# Fitting a minibinder to a helical surface of a Leucobacter protein

How can a binder cover hydrophobic side chains that lie among charged ones? Burying nonpolar surface is generally favorable, while taking water away from a charge is costly. The target, a putative nucleic acid-binding Zn ribbon protein from Leucobacter, presents both at a largely helical site. All structures and binding outcomes here are predictions, with no measurements behind them.

Target sequence: MLESVVVDMGWSSELEQARIIEEWPAFVGTATAEHTTVTGIRDGVLEIQCDSTTWATELRRLRAEMLTRLLTEYPDSEIRDLRFRAPGAPSWRHGPRVVPGRGPRDTYG

Starting minibinder, 90 residues: MSVAERRRLIAQILRDIVQTIRDHELKLTYIEETKIALAKARREGDPEQTEANETRLILYIGFAKGLAEEAAELVAAFRRQVRKLRRQLQ

The two are predicted to dock like this:
Amino acid sequence: MLESVVVDMGWSSELEQARIIEEWPAFVGTATAEHTTVTGIRDGVLEIQCDSTTWATELRRLRAEMLTRLLTEYPDSEIRDLRFRAPGAPSWRHGPRVVPGRGPRDTYG
Amino acid sequence: MSVAERRRLIAQILRDIVQTIRDHELKLTYIEETKIALAKARREGDPEQTEANETRLILYIGFAKGLAEEAAELVAAFRRQVRKLRRQLQ
């Protein structure tokens, strides 16, 4: 009953997107979920924050396979891609102008 | 559900079982290759490759477990549909 009403009102995409967020640990596996956090879905892109650059790199290698499985399990989600973010330095996020050509030390200031 | 529709469903489930098993076998191959690469990285004292292969191993093991569970669910569904088909054909 409620599912039918949700579909009739055009909310099936939003419902499936909420399911993706809730069911993320089951989708990627519990161990992987300990190193990832779904931060949101924007313009059909599922955004995942990783707790290390290594996790982001390795998940990116599997992006196409994960996307295929995601669309199979959530066919009405309207997800188009996954984006994996590595951790950033706090000053990088709020720093004024970054000096070009130097590494993270320059970012800090 | 007609007999013809049930036969088509059974055939689809069987194809899904076969593909799921193939994907699982591929992940097992990746796991073994990753174990070899990890051992090499550790012997060579390469911390970047060690961390990459440790992460890769966790990912592939998780995928392999998911595929094994999916295959078990598909086999159960296949058996249910065969029982229903046999009843329809009495």
């Amino acid at each position: 009953m409620l599912e039918s009403v949700v579909v009739d009102m055009g909310w099936s995409s939003e419902l499936e997107q909420a399911r993706i967020i809730e069911e993320w640990p089951a989708f990627v596996g519990t161990a992987t979920a300990e190193h990832t956090t779904v931060t949101g879905i924007r313009d059909g892109v599922l955004e995942i924050q990783c707790d290390s650059t290594t996790w982001a790199t390795e998940l990116r290698r599997l992006r196409a396979e994960m996307l295929t499985r995601l669309l199979t399990e959530y066919p009405d989600s309207e997800i188009r891609d996954l984006r994996f973010r590595a951790p950033g330095a706090p000053s990088w996020r709020h720093g004024p102008r970054v000096v070009p050509g130097r590494g993270p030390r320059d970012t800090y200031g | 559900m007609s007999v013809a529709e049930r036969r088509r469903l059974i055939a689809q489930i069987l194809r899904d079982i076969v593909q799921t098993i193939r994907d699982h076998e591929l992940k097992l191959t990746y796991i073994e290759e990753t174990k070899i690469a990890l051992a090499k990285a550790r012997r060579e004292g390469d911390p970047e490759q060690t961390e990459a292969n440790e992460t890769r191993l966790i990912l592939y093991i998780g995928f392999a477990k998911g595929l094994a569970e999916e295959a078990a669910e598909l086999v159960a569904a296949f058996r249910r549909q065969v029982r229903k088909l046999r009843r329809q054909l009495q």

Each step makes substitutions in the template, the best binder so far, and is compared with it.

## Helix 2 and the neighboring contact from helix 1

Binder L59, on helix 2, nestles against target T32, W55, E58, L59 and L62. Is L59->G a threat to binding?

Yes, binding is predicted to worsen greatly, and no reliable pose emerges. Glycine probably leaves a hole in the interface and loosens the helix.

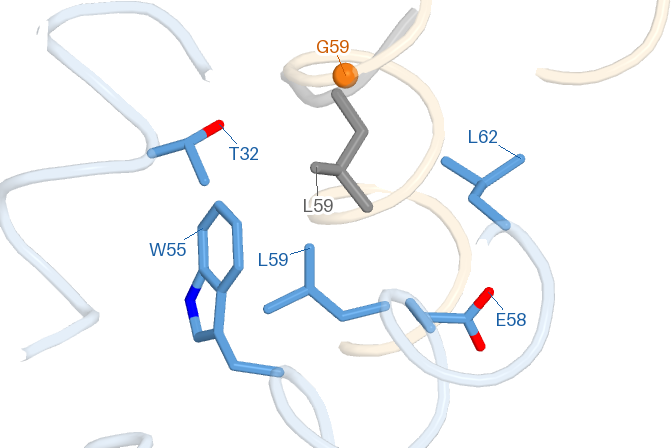
L59->G overlaid on the template's pose, with the old side chain gray, the new residue orange and target T32, W55, E58, L59 and L62 blue. Each close-up shows one of several predicted models, with close polar atoms joined by dashes; some don't hold up in repeat predictions, and the text doesn't count them.

Binder T55 touches target T54, W55 and E58, while binder F63 meets target L62, E65 and M66. Do T55->Q and F63->I make a weaker binder?

Yes, predicted binding is weaker. The pose is uncertain, so contacts cannot show which substitution is responsible.

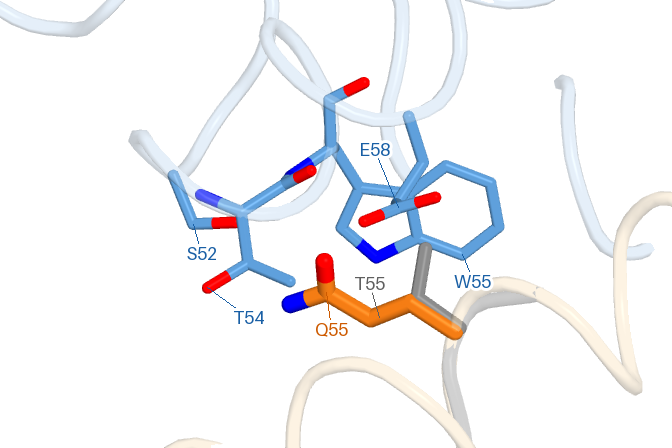
T55->Q overlaid on the template's pose, near target T54, W55 and E58.

What affinity change is expected from T55->V alone, beside target T54, W55 and E58?

A large predicted increase, making this the template. Valine keeps the same neighbors and has a methyl in place of threonine's hydroxyl, probably avoiding the cost of burying a polar group.

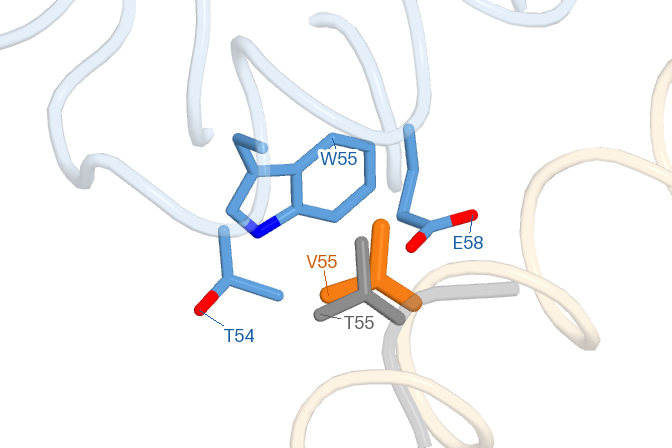
T55->V beside target T54, W55 and E58.

Binder K27, on helix 1, forms a salt bridge with target E65, and binder A52 grazes target T54 and E58. What follows from K27->S with A52->H?

Greatly reduced binding is predicted, with no dependable pose. Serine may be too short to reach the target, or histidine too bulky for its space.

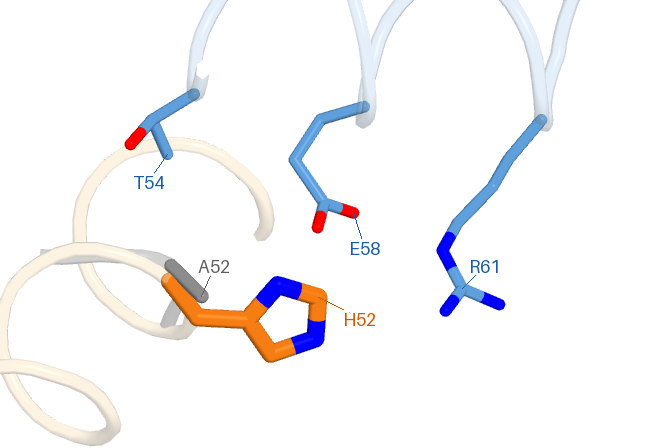
A52->H overlaid on the template's pose, near target T54, E58 and R61.

Binder A52 has only those light contacts, while F63 now rests on target L62, E65, M66 and R69. Would A52->W with F63->D bind any differently?

Yes, far more weakly in the prediction, which finds no convincing pose. Aspartate plausibly sacrifices aromatic packing and repels target E65, though tryptophan could also crowd the interface.

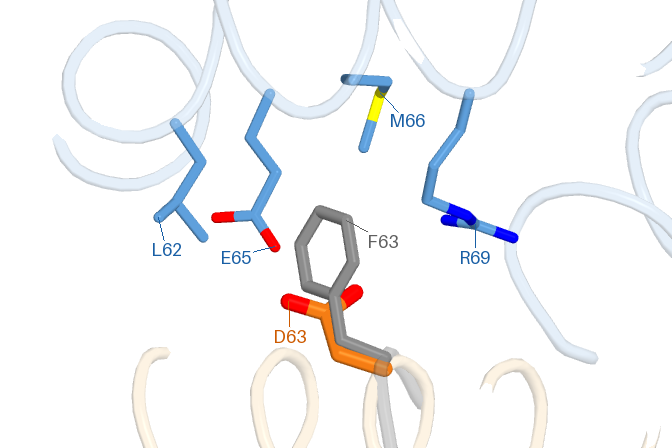
F63->D overlaid on the template's pose, near target L62, E65, M66 and R69.

## Along the face of helix 2

Neither K65 nor E70 of the binder touches the target consistently. Should K65->G with E70->L raise concern?

No, predicted binding improves, and both enter the template. Binder G65 makes no lasting contact, but L70 meets target E73, and binder L67 replaces F63 against target R69. Exchanging an acid for leucine near target E73 may help, although neither substitution is tested alone.

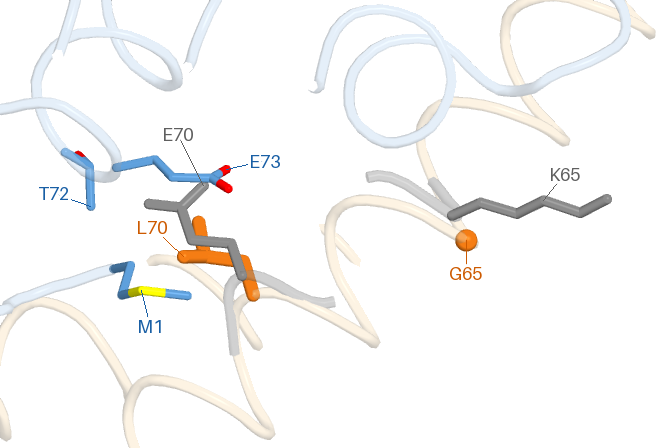
E70->L and K65->G with target M1, T72 and E73, the old binder overlaid on the new pose.

Binder L59 lies against target T32, W55, E58, L59 and L62. Does L59->I weaken binding?

No, it is predicted to be about equivalent, and leucine stays. Isoleucine loses target T32 and L62, and binder R56 stops packing against target E58, yet the remaining hydrophobic bulk apparently suffices.

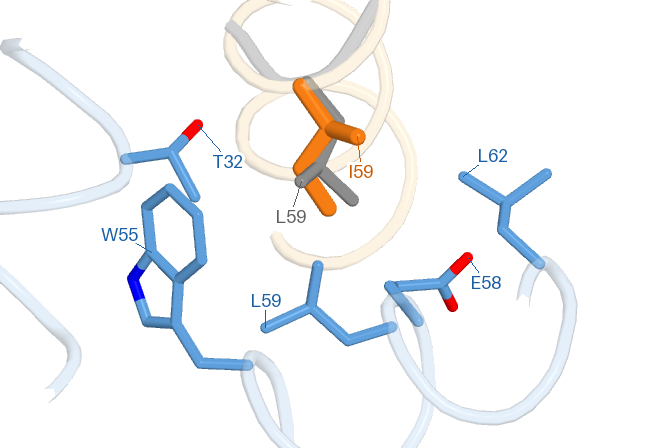
L59->I among target T32, W55, E58, L59 and L62.

Binder G62 skims target F27, V28 and G29, and binder E73 lies near the target's own E73. How should affinity respond to G62->S with E73->W?

A decrease is predicted. Serine hydrogen-bonds to the target's V28 backbone, while tryptophan finds no steady partner. Binder R56 and I58 lose packing against target E58 and A31, respectively, perhaps outweighing the new bond.

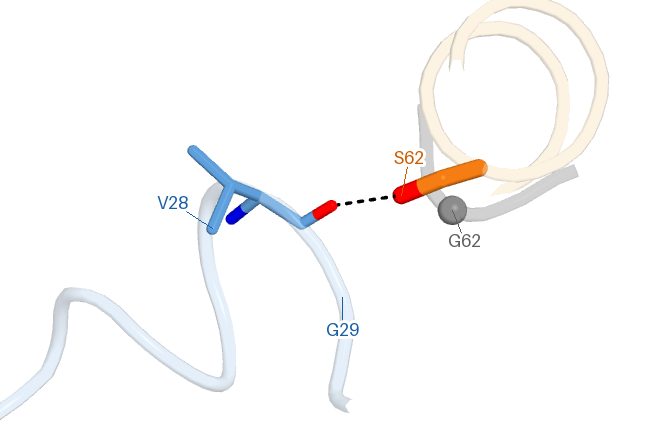
G62->S beside target V28 and G29.

Binder G62 borders that same stretch, and F63 contacts target V28, L62, E65 and M66. What is the consequence of G62->K with F63->M?

Predicted binding falls sharply. Lysine touches target V28 and G29 and hydrogen-bonds to the target's A26 backbone, but methionine keeps only target L62 and E65, and binder L70 leaves target E73. Crowding or the missing ring could be responsible.

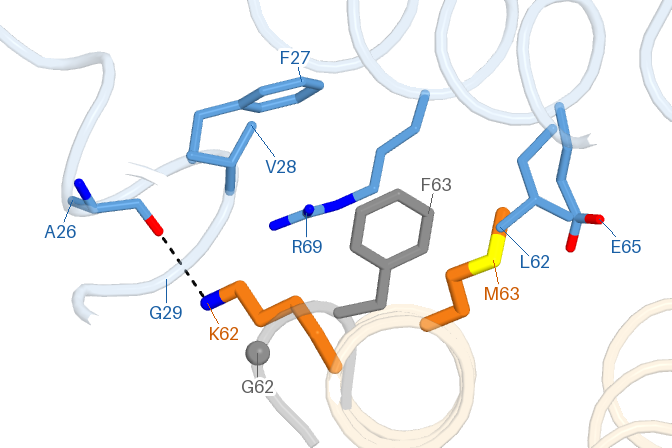
G62->K and F63->M near target A26, V28, G29, L62 and E65.

Binder A52 brushes target T54 and E58, and binder G66 brushes target A26, F27 and R69. Would A52->L with G66->E alter binding?

Yes, it is computed to be much weaker. Leucine reaches target E58 and glutamate makes only glancing contacts, while binder L67 and L70 lose target R69 and E73. Either larger side chain may prevent a close fit.

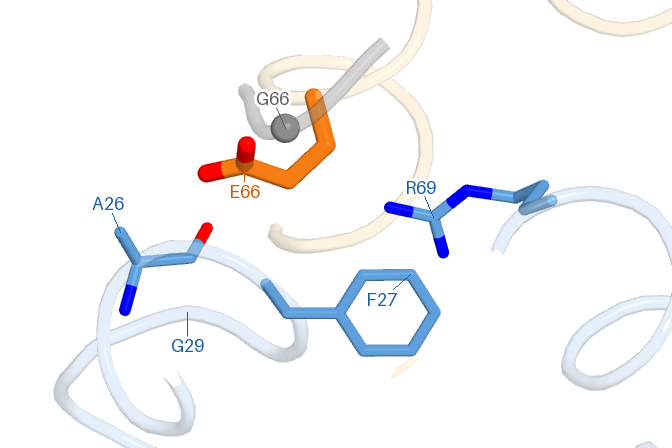
G66->E near target A26, F27, G29 and R69.

Binder V55 sits against target T54, W55 and E58, whereas binder V75 has no regular target contact. Might V55->P with V75->I damage binding?

Yes, a severe loss is predicted, without a trustworthy pose. Proline lacks the backbone hydrogen that a helix uses, making it the likelier cause.

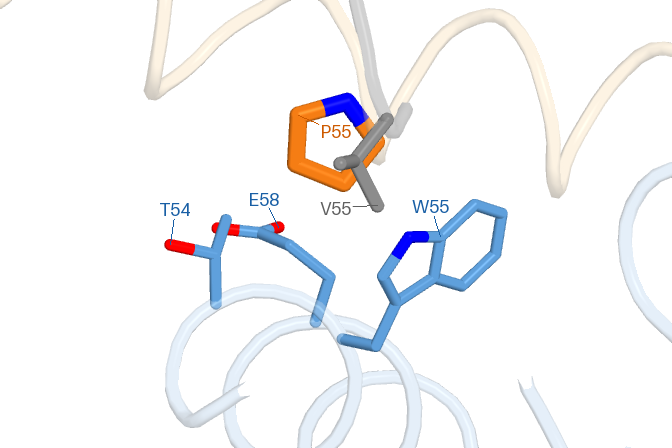
V55->P overlaid on the template's pose, near target T54, W55 and E58.

Binder L70 leans on target E73. What affinity change is expected from L70->W?

None to speak of is predicted, so leucine remains. Tryptophan adds target T72, but binder L67 loses target R69, possibly an even trade.

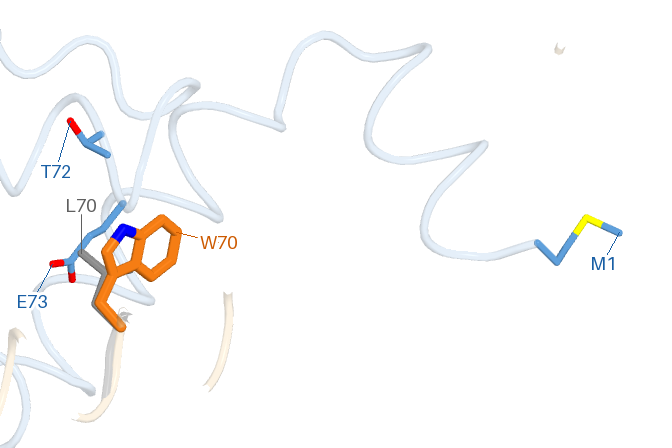
L70->W near target M1, T72 and E73.

Binder V55 covers target T54, W55 and E58, and binder E69 just reaches target A26. What results from V55->P with E69->R?

Greatly reduced predicted binding. Arginine still grazes target A26, but the pose shifts and proline retains only target W55. Binder E51 loses its hydrogen bond and packing with target T54, and binder L59 loses target T32, although F63 gains target R69. Both proline variants fare badly, suggesting helix distortion, though neither isolates it.

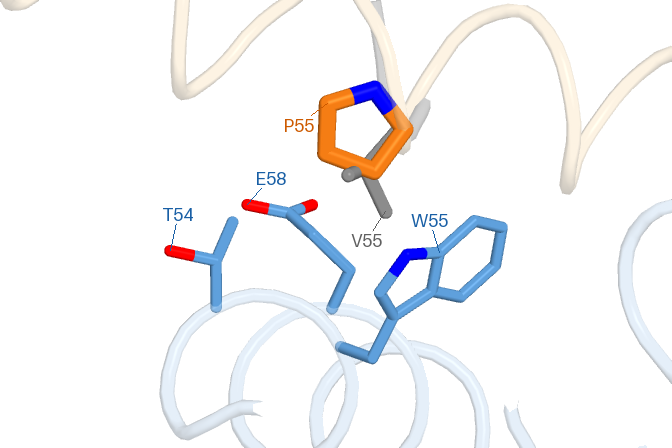
V55->P beside target T54, W55 and E58.

## Helix 1 and the charged rim

Binder K27 pairs with target E65. Would K27->M bind differently from the template?

Yes, more strongly in the model, and it becomes the template. Methionine trades the salt bridge for packing against target L62. Binder F63 gains target F27, and both F63 and L70 gain target R69, while binder L59 loses target T32 and W55. Nonpolar contact seems worth more here than the charge pair.

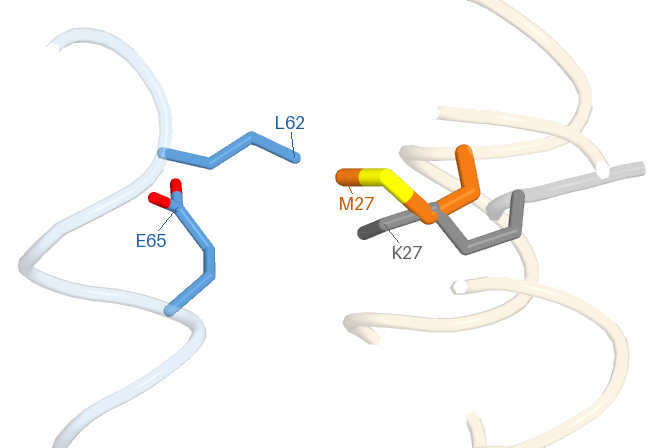
K27->M beside target L62 and E65.

Binder Y30, on helix 1, also rests against target L62. Does Y30->F make a weaker binder?

No, the prediction is about level, and tyrosine stays. Phenylalanine only grazes target L62, suggesting that neither the hydroxyl nor the closer contact is crucial.

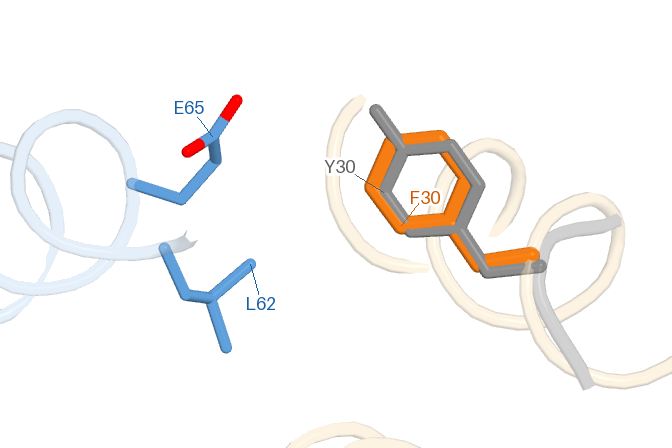
Y30->F near target L62 and E65.

Binder Q19 touches target T68, and binder L70 now spans target R69, T72 and E73. Is Q19->E with L70->S cause for worry?

Yes, binding is predicted to worsen. Glutamate scarcely reaches target T68, and serine exchanges leucine's packing for a hydrogen bond to target E73. The two E73 side chains are no longer close, but lost packing at either substituted position probably matters more.

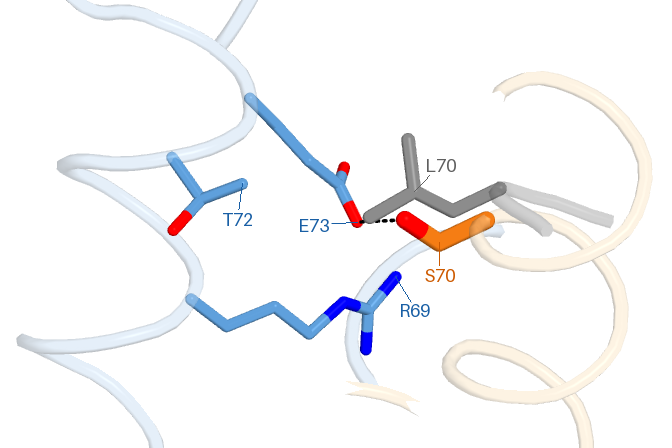
L70->S near target R69, T72 and E73.

Binder L9 has no persistent target contact, and D23 lightly touches target E65 and T68. What should L9->S with D23->L do to affinity?

An increase is predicted, and both join the template. Binder S9 remains without a partner, while L23 settles against target E65 and T68. Better packing and removal of an acid near target E65 are plausible reasons, though the pair is never separated.

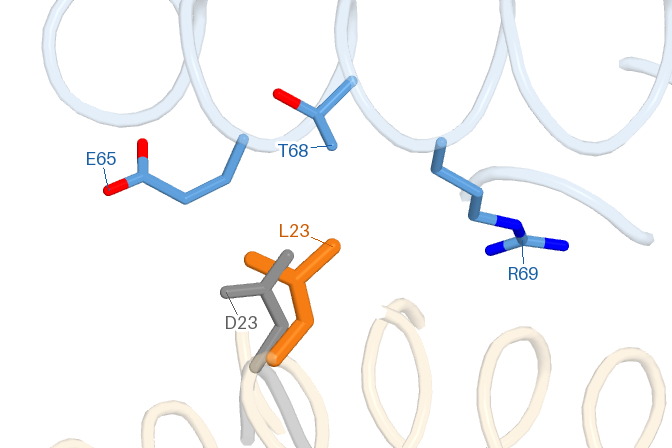
D23->L beside target E65, T68 and R69.

Binder R56, on helix 2, lies against target E58 and forms a salt bridge with it, close to the like charge of target R61. What does R56->H mean for binding?

A large predicted reduction. Histidine still touches target E58 and hydrogen-bonds to it, but the pose moves. Being shorter and mostly neutral, it probably cannot replace arginine's charge pairing.

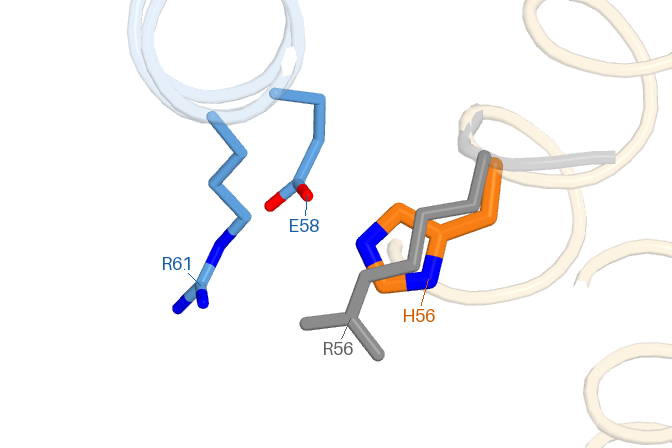
R56->H beside target E58 and R61.

Binder L70 contacts target R69 and E73. Would L70->K change binding?

No, essentially no difference is predicted, and the template stands. Lysine lies against target E73 but approaches positively charged target R19. Binder L23 gains target R69, binder Y30 hydrogen-bonds to target E65, and the two E73 side chains separate. Lysine's long carbon chain may stand in for leucine.

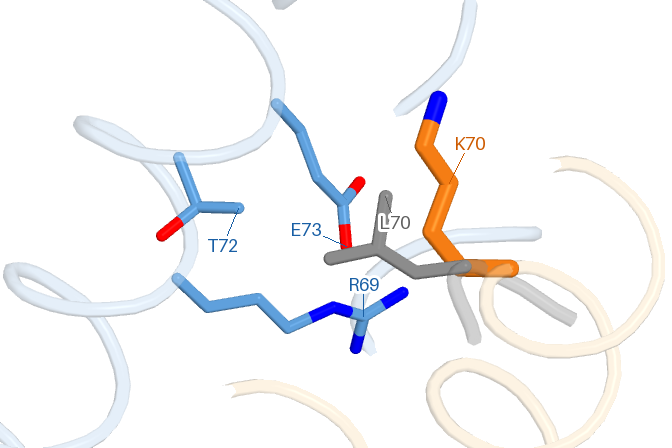
L70->K near target R69, T72 and E73.

## The whole interface

The best design carries L9->S, D23->L, K27->M, T55->V, K65->G and E70->L, and is predicted to bind far better than the start, with a confidently modelled interface.

Final sequence: MSVAERRRSIAQILRDIVQTIRLHELMLTYIEETKIALAKARREGDPEQTEANEVRLILYIGFAGGLAELAAELVAAFRRQVRKLRRQLQ

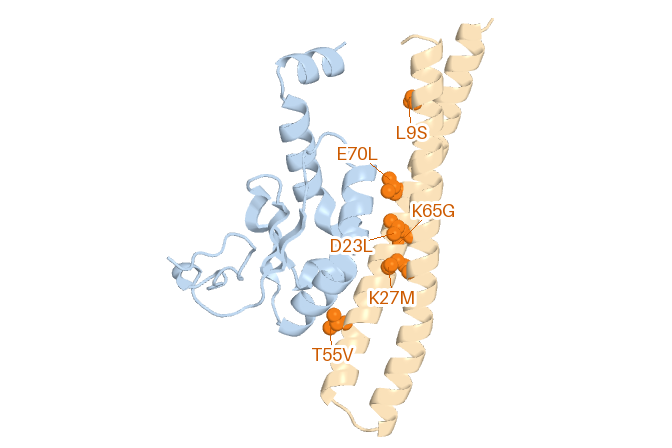
The final complex, with the target pale blue, the binder pale orange and side chains that differ from the start as orange spheres.

The predictions favor a nonpolar face on binder helix 2: valine at 55 against target W55, leucine or isoleucine at 59, and phenylalanine at 63 against target F27, L62 and M66. Binder position 70 accepts leucine, tryptophan or lysine, all long enough to pack against target E73. On helix 1, they favor methionine at 27, tyrosine or phenylalanine at 30, and probably leucine at 23. Salt bridges differ in value: binder R56 is worth keeping opposite target E58, whereas the pairing with target E65 is replaceable.

The predictions disfavor glycine at binder position 59 and histidine at 56. With less certainty, because the substitutions come in pairs, they also argue against proline at 55, serine at 27 or 70, removing the F63 ring, and enlarging the binder's small A52, G62 and G66.